The target was a rubrerythrin diiron-binding domain-containing protein from Actinomycetota, or possibly one domain of it. Its site spanned several helices and their neighboring loops, mixing hydrophobic surface with acidic and basic side chains. The binder was a helical minibinder of 69 residues. All structures and outcomes here were computed, and none was measured.

Target sequence: MTKTPTFIPLLNSVSRAETAAGAAFTAWAQTTTDKRLAKTLRLVAMRESEHGIAFAKRMLELNSEVYDDGLDFTAELTKVVASKRSDLSKMKALGFNKSNPTPDIFDAFFRDKSIDPTTGALLGRYICEERDTGRLLRTEHDRLHAAEKKRKARGNR

Starting binder sequence: MSLFQKFLRTDDPEEKRRYAREIVEEYPDLFSPDGSVDTERAAEYLAEVEEMTRKEVLILKALVRQALQ

A model of the two together, with the target as the first chain:
């Protein structure tokens, strides 16, 4: 019988991953030369940063505190976005070149019966915003991919 | 239902640990402690097969590691 809610590891990992992603998307928005992508990345960075704060706050409300789980989320995400690879390659490396599966991984988050209504509301908003972020970035990926195909077709003529 | 969904859905600590071990057995390079090049390839493969983003793979990796502690 533990006193700690079973979903604390989930909140912790999301908080840490979102904080790292917020920083990574912020840096990427500042370095890309594609103005449309930069605008999308600024929105995404704001969402990710806000999620990191919101989940950290929820941890505190539950008498927990964000802890080091041994994974360096910042290093893992920064090495992709700080690289010299193209925007398209960065999107592929982050997984935004694929359709979302149905069901996606987020459907499992609500199966923990111990989730209270306040945590459930946070998770619900997070999941909706994450699905929308995926849609936005996939739209930008498809645009950039189509532009690359046209350049290669002209080069082969 | 995927092994990752089974792992995430259960709140039984013994089931969670069992699924976590199965995940590590299927993706040993993802859970290598030294962070090798094979760890990156395993993450890319998992993203291709399960259609997860890199961030989602990292969250899952963290949760699996904690379940095995």
């Amino acid at each position: 019988m533990t006193k700690t809610p079973t979903f604390i590891p989930l909140l912790n990992s999301v908080s840490r991953a979102e904080t790292a992603a917020g920083a990574a998307f912020t840096a990427w928005a500042q370095t890309t030369t594609d103005k449309r992508l930069a605008k999308t990345l600024r929105l995404v960075a704001m969402r990710e940063s806000e999620h990191g704060i919101a989940f950290a706050k929820r941890m505190l409300e539950l008498n927990s505190e964000v802890y080091d789980d041994g994974l360096d989320f910042t290093a893992e995400l920064t090495k992709v976005v700080a690289s010299k690879r193209s925007d398209l390659s960065k999107m592929k490396a982050l997984g935004f070149n694929k359709s979302n599966p149905t069901p996606d991984i987020f459907d499992a988050f609500f199966r923990d019966k111990s989730i209270d209504p306040t945590t459930g509301a946070l998770l619900g908003r997070y999941i909706c915003e994450e699905r929308d972020t995926g849609r936005l970035l996939r739209t930008e990926h498809d645009r950039l991919h189509a532009a690359e195909k046209k350049r290669k077709a002209r080069g082969n003529r | 239902m995927s092994l990752f969904q089974k792992f995430l859905r259960t709140d039984d600590p013994e089931e969670k640990r069992r699924y976590a071990r199965e995940i590590v057995e299927e993706y040993p390079d993802l859970f290598s402690p030294d962070g090798s090049v094979d760890t990156e390839r395993a993450a890319e493969y998992l993203a291709e097969v399960e259609e997860m983003t890199r961030k989602e793979v990292l969250i899952l990796k963290a949760l699996v590691r904690q379940a095995l502690q």

Each candidate was built from and compared with the reference, the best design so far.

## Candidate 1

My read on E51->P with L63->M: probably no real difference in predicted affinity. Proline kept the binder's loop against target P101. In the fourth helix, methionine retained leucine's contact with target L10 but lost target P9, suggesting some latitude there.

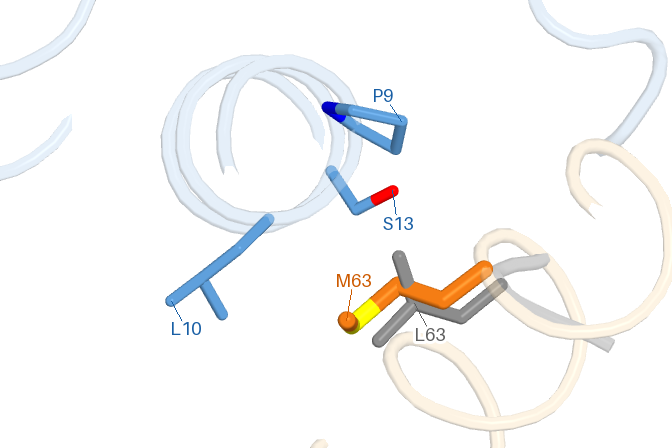
L63->M beside target P9, L10 and S13, with the old side chain gray, the new one orange and target residues blue. Dashes in these pictures mark polar contacts in a single prediction; some don't hold up in repeat predictions, and the text doesn't count them.

## Candidate 2

For this binder, T53->I was predicted to hinder binding severely. The loop threonine had rested against target F96, and the candidate had no reliable bound arrangement. Threonine's hydroxyl may have stabilized the start of the fourth helix, which isoleucine could not do.

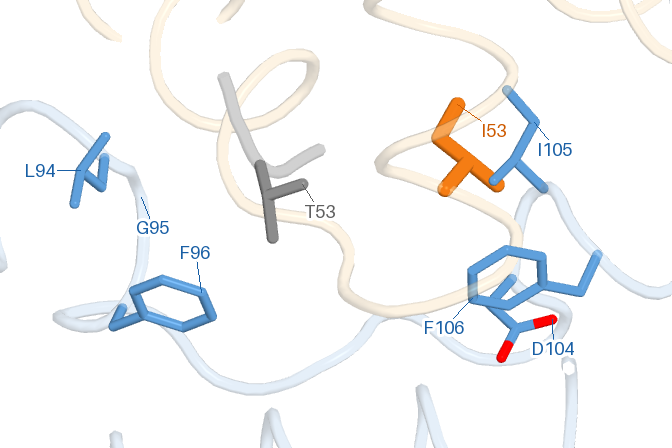
T53->I overlaid on the reference pose, near target F96 and I105.

## Candidate 3

With E40->K and R54->A, the modelled complex seemed more loosely bound. Binder position 40, in the third helix, lost its salt bridge to target K79. Alanine, in the fourth, kept a backbone hydrogen bond to target L94 but lost arginine's salt bridge to target E76 and contact with V80. Either mutation could have been responsible.

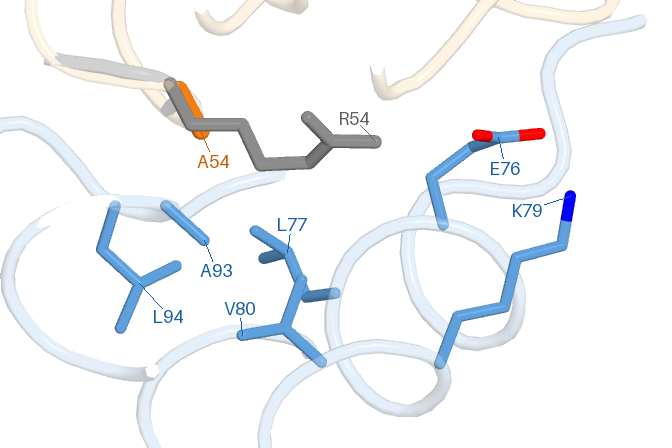
R54->A near target E76, V80 and L94.

## Candidate 4

Taken on its own, E51->L appeared binding-neutral in the prediction. Leucine lay against target P101 as glutamate and proline had, so this contact apparently needed no charge.

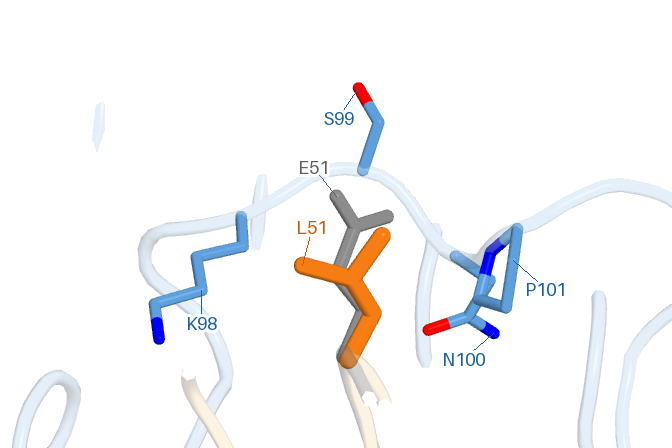
E51->L near target K98 and P101.

## Candidate 5

D11->S with A62->L was predicted to leave the binder holding the target far less tightly. Serine removed a loop charge near the like-charged target D112. In the fourth helix, alanine had touched target F73; leucine also reached S13, D69 and L71, while binder Q66 lost its hydrogen bonds to target S13 and Y67. Crowding was a plausible cause.

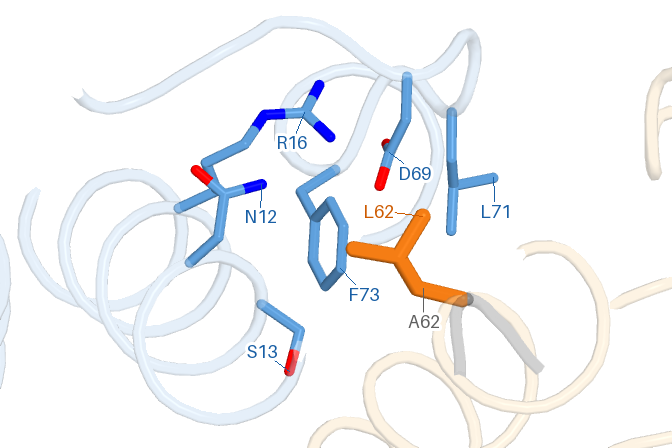
A62->L among target S13, D69, L71 and F73.

## Candidate 6

K55->A and L58->R, placed in the reference, shifted predicted binding very unfavorably, and no dependable pose emerged. In the fourth helix, lysine had formed salt bridges with target E18, E48 and E130, and leucine had nestled among target L71, F73, E76 and L77. Burying a charge in that largely hydrophobic patch could have been costly, though the mutations were not separated.

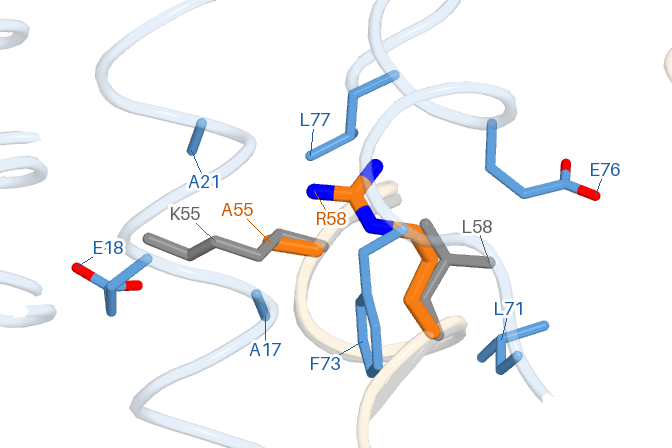
L58->R and K55->A overlaid on the reference pose, near target E18, F73 and L77.

## Candidate 7

My read on E48->M with L63->I: probably no real change in computed affinity. Methionine gave up the third helix's salt bridge to target K98, while isoleucine preserved contact with target P9 and L10. That bridge looked dispensable.

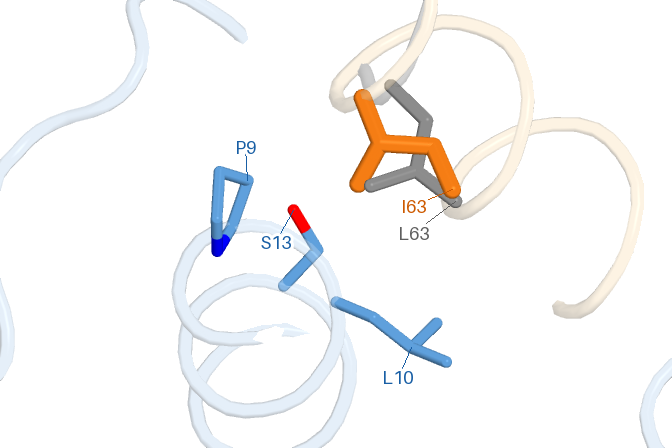
L63->I beside target P9 and L10.

## Candidate 8

For this binder, K61->W with R65->Y hindered predicted binding. Lysine had lain against target L71, and arginine had hydrogen-bonded to the backbone of target G70. Both new rings, on the fourth helix, only grazed this target loop, so their bulk apparently bought little.

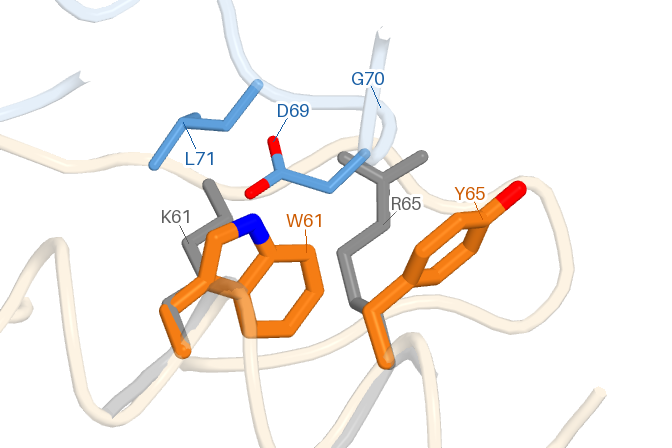
R65->Y and K61->W beside target D69, G70 and L71.

## Candidate 9

With D11->Y and R54->G, the modelled complex seemed much more loosely bound. Tyrosine gained a hydrogen bond to the backbone of target D112. Glycine kept its backbone bond to target L94 but lost all of arginine's side-chain contacts, and binder T53 left target F96. Glycine may also have loosened the helix.

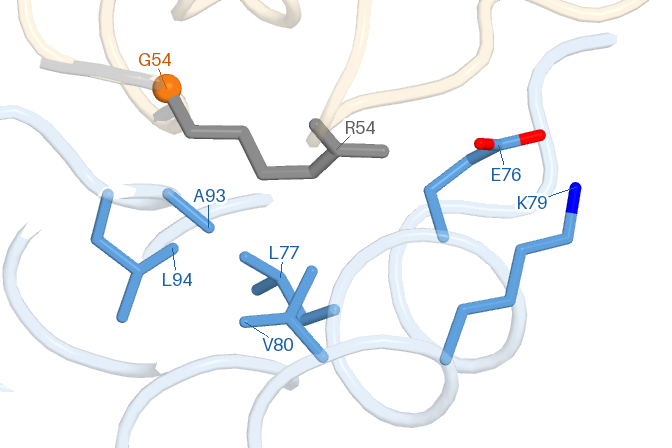
R54->G near target E76, V80 and L94.

## Candidate 10

Taken on its own, A47->V appeared to favor binding in the prediction, and this candidate became the reference. The third-helix alanine had made no consistent target contact, whereas valine brushed target K92, A93, L94 and G95. It may have filled a small gap, although such light contact explained little.

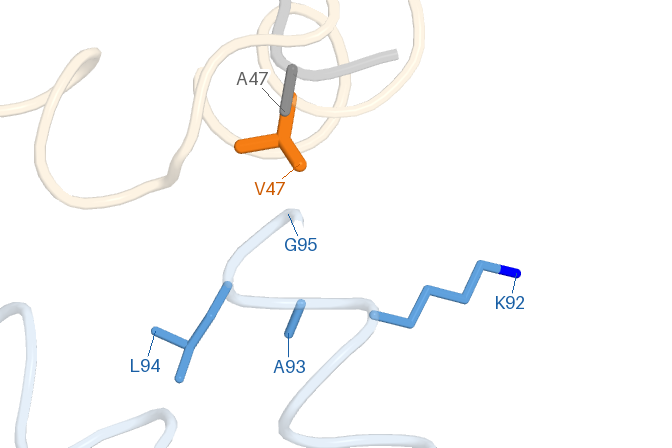
A47->V beside target K92, A93, L94 and G95.

## Candidate 11

R65->K was expected to leave the binder holding the target just as tightly. Lysine, another long hydrogen-bond donor, preserved the bond to the backbone of target G70.

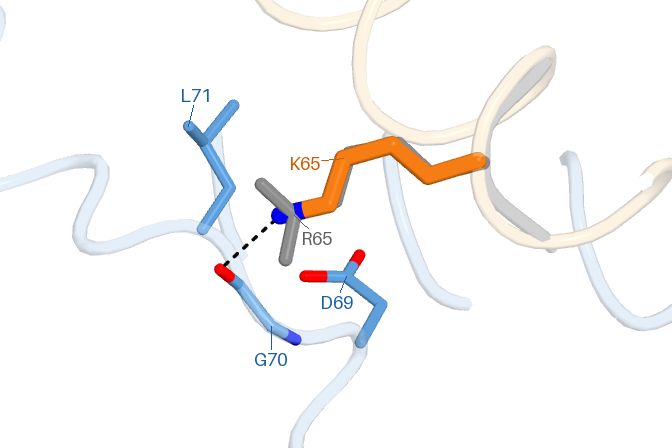
R65->K near target G70.

## Candidate 12

L58->M, placed in the reference, shifted predicted binding unfavorably. Methionine still met target F73 and E76 but lost L71 and L77. Leucine's branched shape probably filled this patch better.

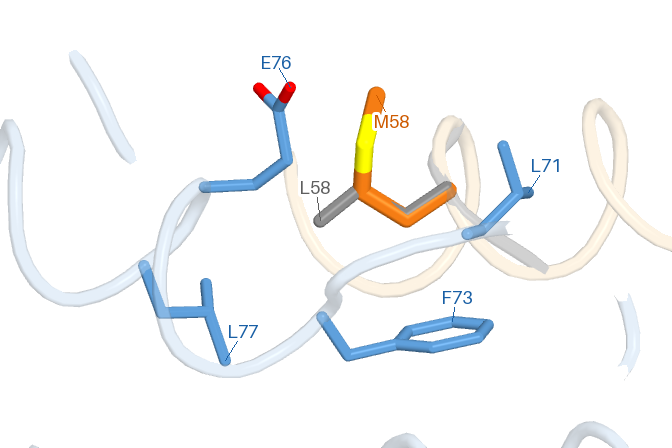
L58->M among target L71, F73, E76 and L77.

## Candidate 13

My read on K55->R: probably a large loss in predicted affinity. Yet arginine kept lysine's contact with target A17 and its salt bridges to target E18, E48 and E130. The contacts did not explain the result, though the broader guanidinium group may have fitted poorly.

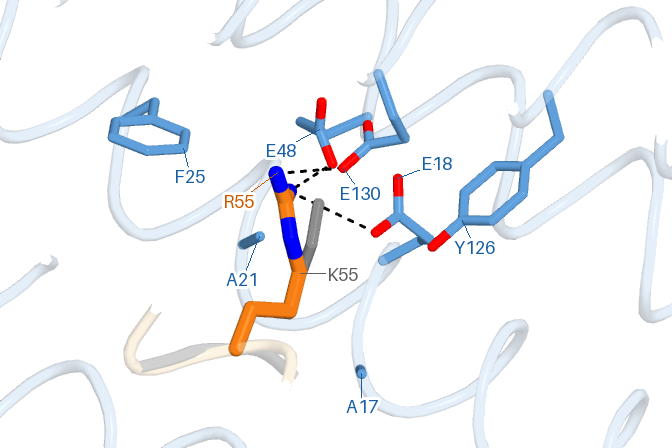
K55->R among target A17, E18, E48 and E130.

## Candidate 14

For this binder, D34->K with E56->A was predicted to hinder binding greatly. The loop aspartate had been near the like-charged target E76, and the fourth-helix glutamate had leaned on target I105. The candidate had no trustworthy pose, leaving the cause unresolved.

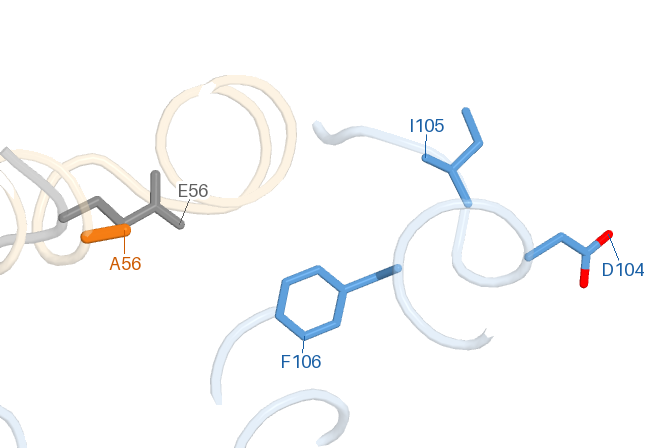
E56->A near target D104, I105 and F106.

## Candidate 15

With E40->Y and K55->I, the modelled complex seemed more loosely bound. Tyrosine traded the salt bridge to target K79 for contact with K79 and V80. Isoleucine gave up lysine's salt bridges and met target A21 and F25, while binder L58 lost target L71. Neither mutation could be singled out.

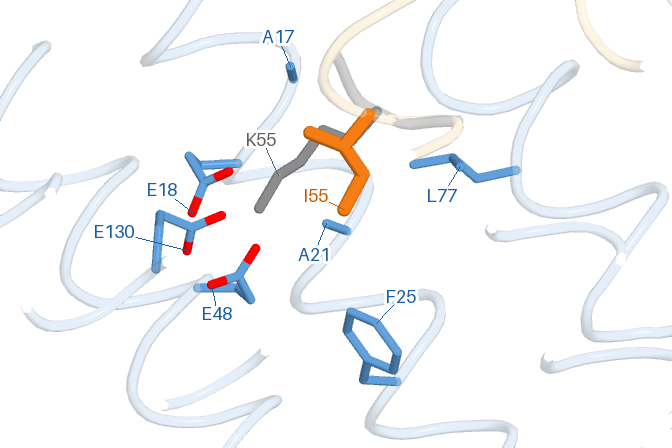
K55->I near target E18, A21 and F25.

## Candidate 16

Taken together, E51->Y and R65->N appeared to disfavor binding in the prediction. Tyrosine kept contact with target K98 and added P101, but the shorter asparagine no longer reached target G70. Binder R54 also lost its salt bridge to target E76, which may have contributed.

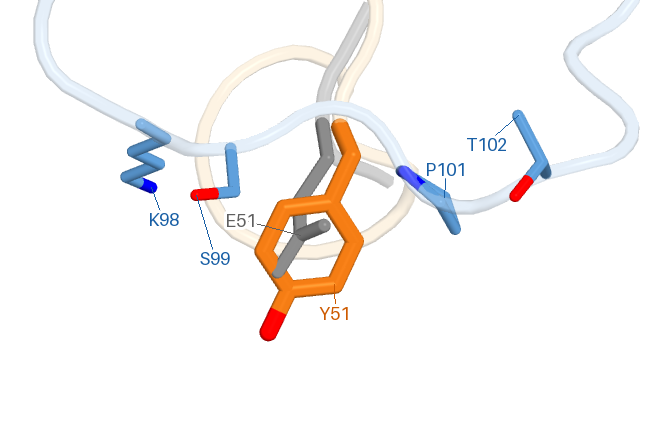
E51->Y near target K98 and P101.

## Candidate 17

K55->L was predicted to leave the binder holding the target about as tightly. Leucine abandoned the salt bridges and settled against target A17 and A21. Hydrophobic contact perhaps compensated, since burying charges carries its own cost. Given arginine's result, fit seemed to matter more here than charge.

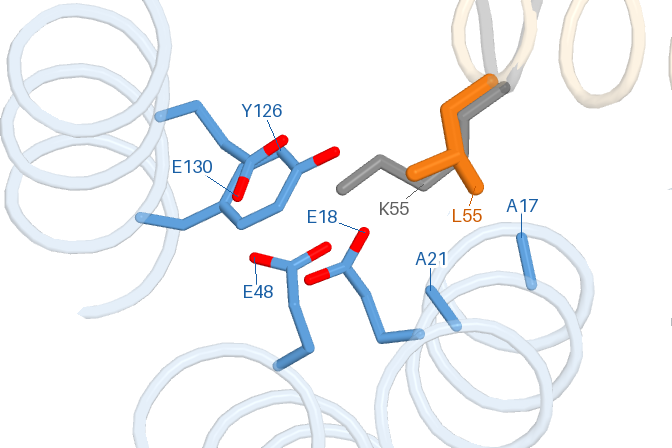
K55->L near target A17, E18 and A21.

## Candidate 18

D11->S and K61->L, placed in the reference, shifted predicted binding favorably, and both were carried forward. Serine touched target D112 without aspartate's like charge, plausibly easing repulsion, while leucine only skimmed target L71, which lysine had contacted. Binder R65 lost its hydrogen bond to target G70. Neither mutation earned sole credit, but the result cast suspicion on A62->L in candidate 5.

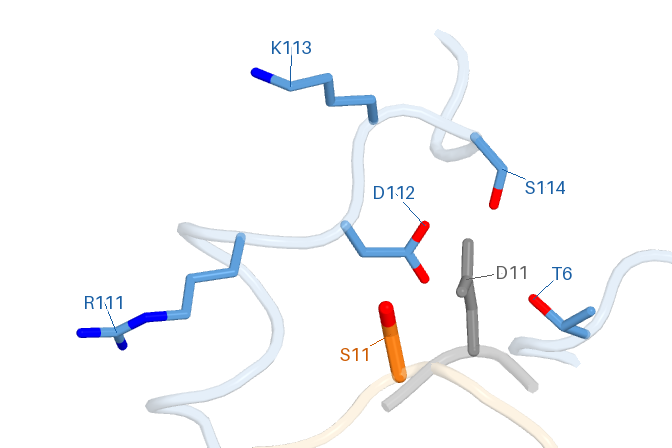
D11->S near target R111 and D112.

## Candidate 19

My read on E40->S: probably no real difference in predicted affinity, so the reference stood. Serine hydrogen-bonded to target E76 and K79, where glutamate had combined a like charge near the former with a salt bridge to the latter. The exchange seemed roughly even.

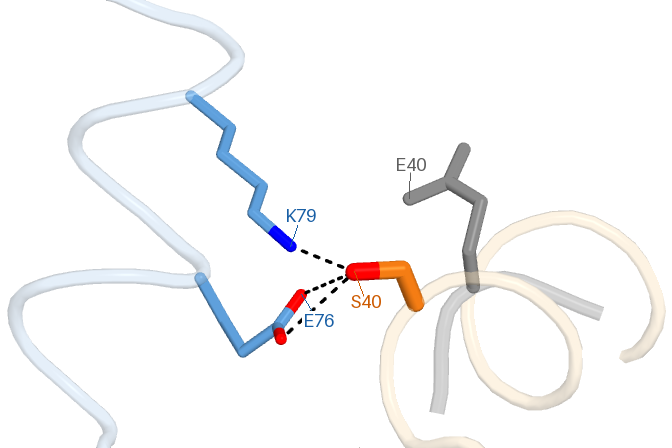
E40->S beside target E76 and K79.

## What the predictions favored

The best design was candidate 18, carrying D11->S, A47->V and K61->L. It was predicted to bind better than the start, with a confidently modelled interface.

Final binder sequence: MSLFQKFLRTSDPEEKRRYAREIVEEYPDLFSPDGSVDTERAAEYLVEVEEMTRKEVLILLALVRQALQ

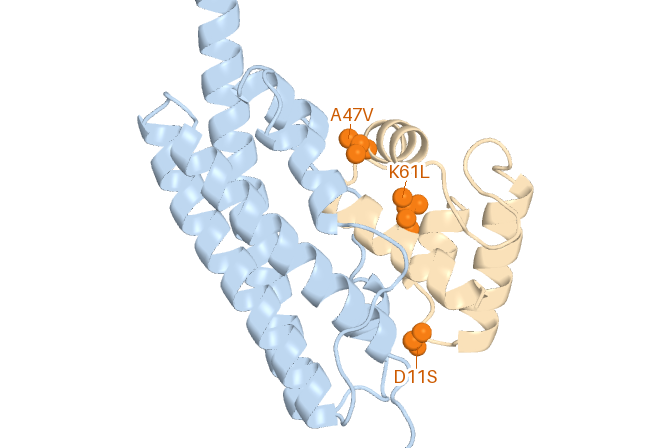
The final complex, with the target pale blue, the binder pale orange and side chains differing from the start as orange spheres.

The binder's fourth helix carried most of the interface. The predictions favored leucine at binder position 58, against target L71, F73 and L77, and lysine or leucine at 55, beside target A17. Threonine at 53 was preferred to isoleucine, and valine at 47 to alanine. Paired mutations suggested, less firmly, keeping binder R54 for target E76, a small residue at 62 and a long donor at 65, and pairing serine at 11 with leucine at 61. Binder I59 and Q66 made further contacts but were never varied.

Binder positions 40, 48, 51 and 63 tolerated some substitutions, and several salt bridges proved replaceable in the models. The predictions argued most directly against isoleucine at 53, arginine at 55 and methionine at 58. Shortening R54, enlarging A62, charging position 58, placing rings at both 61 and 65, and combining D34->K with E56->A also looked best avoided.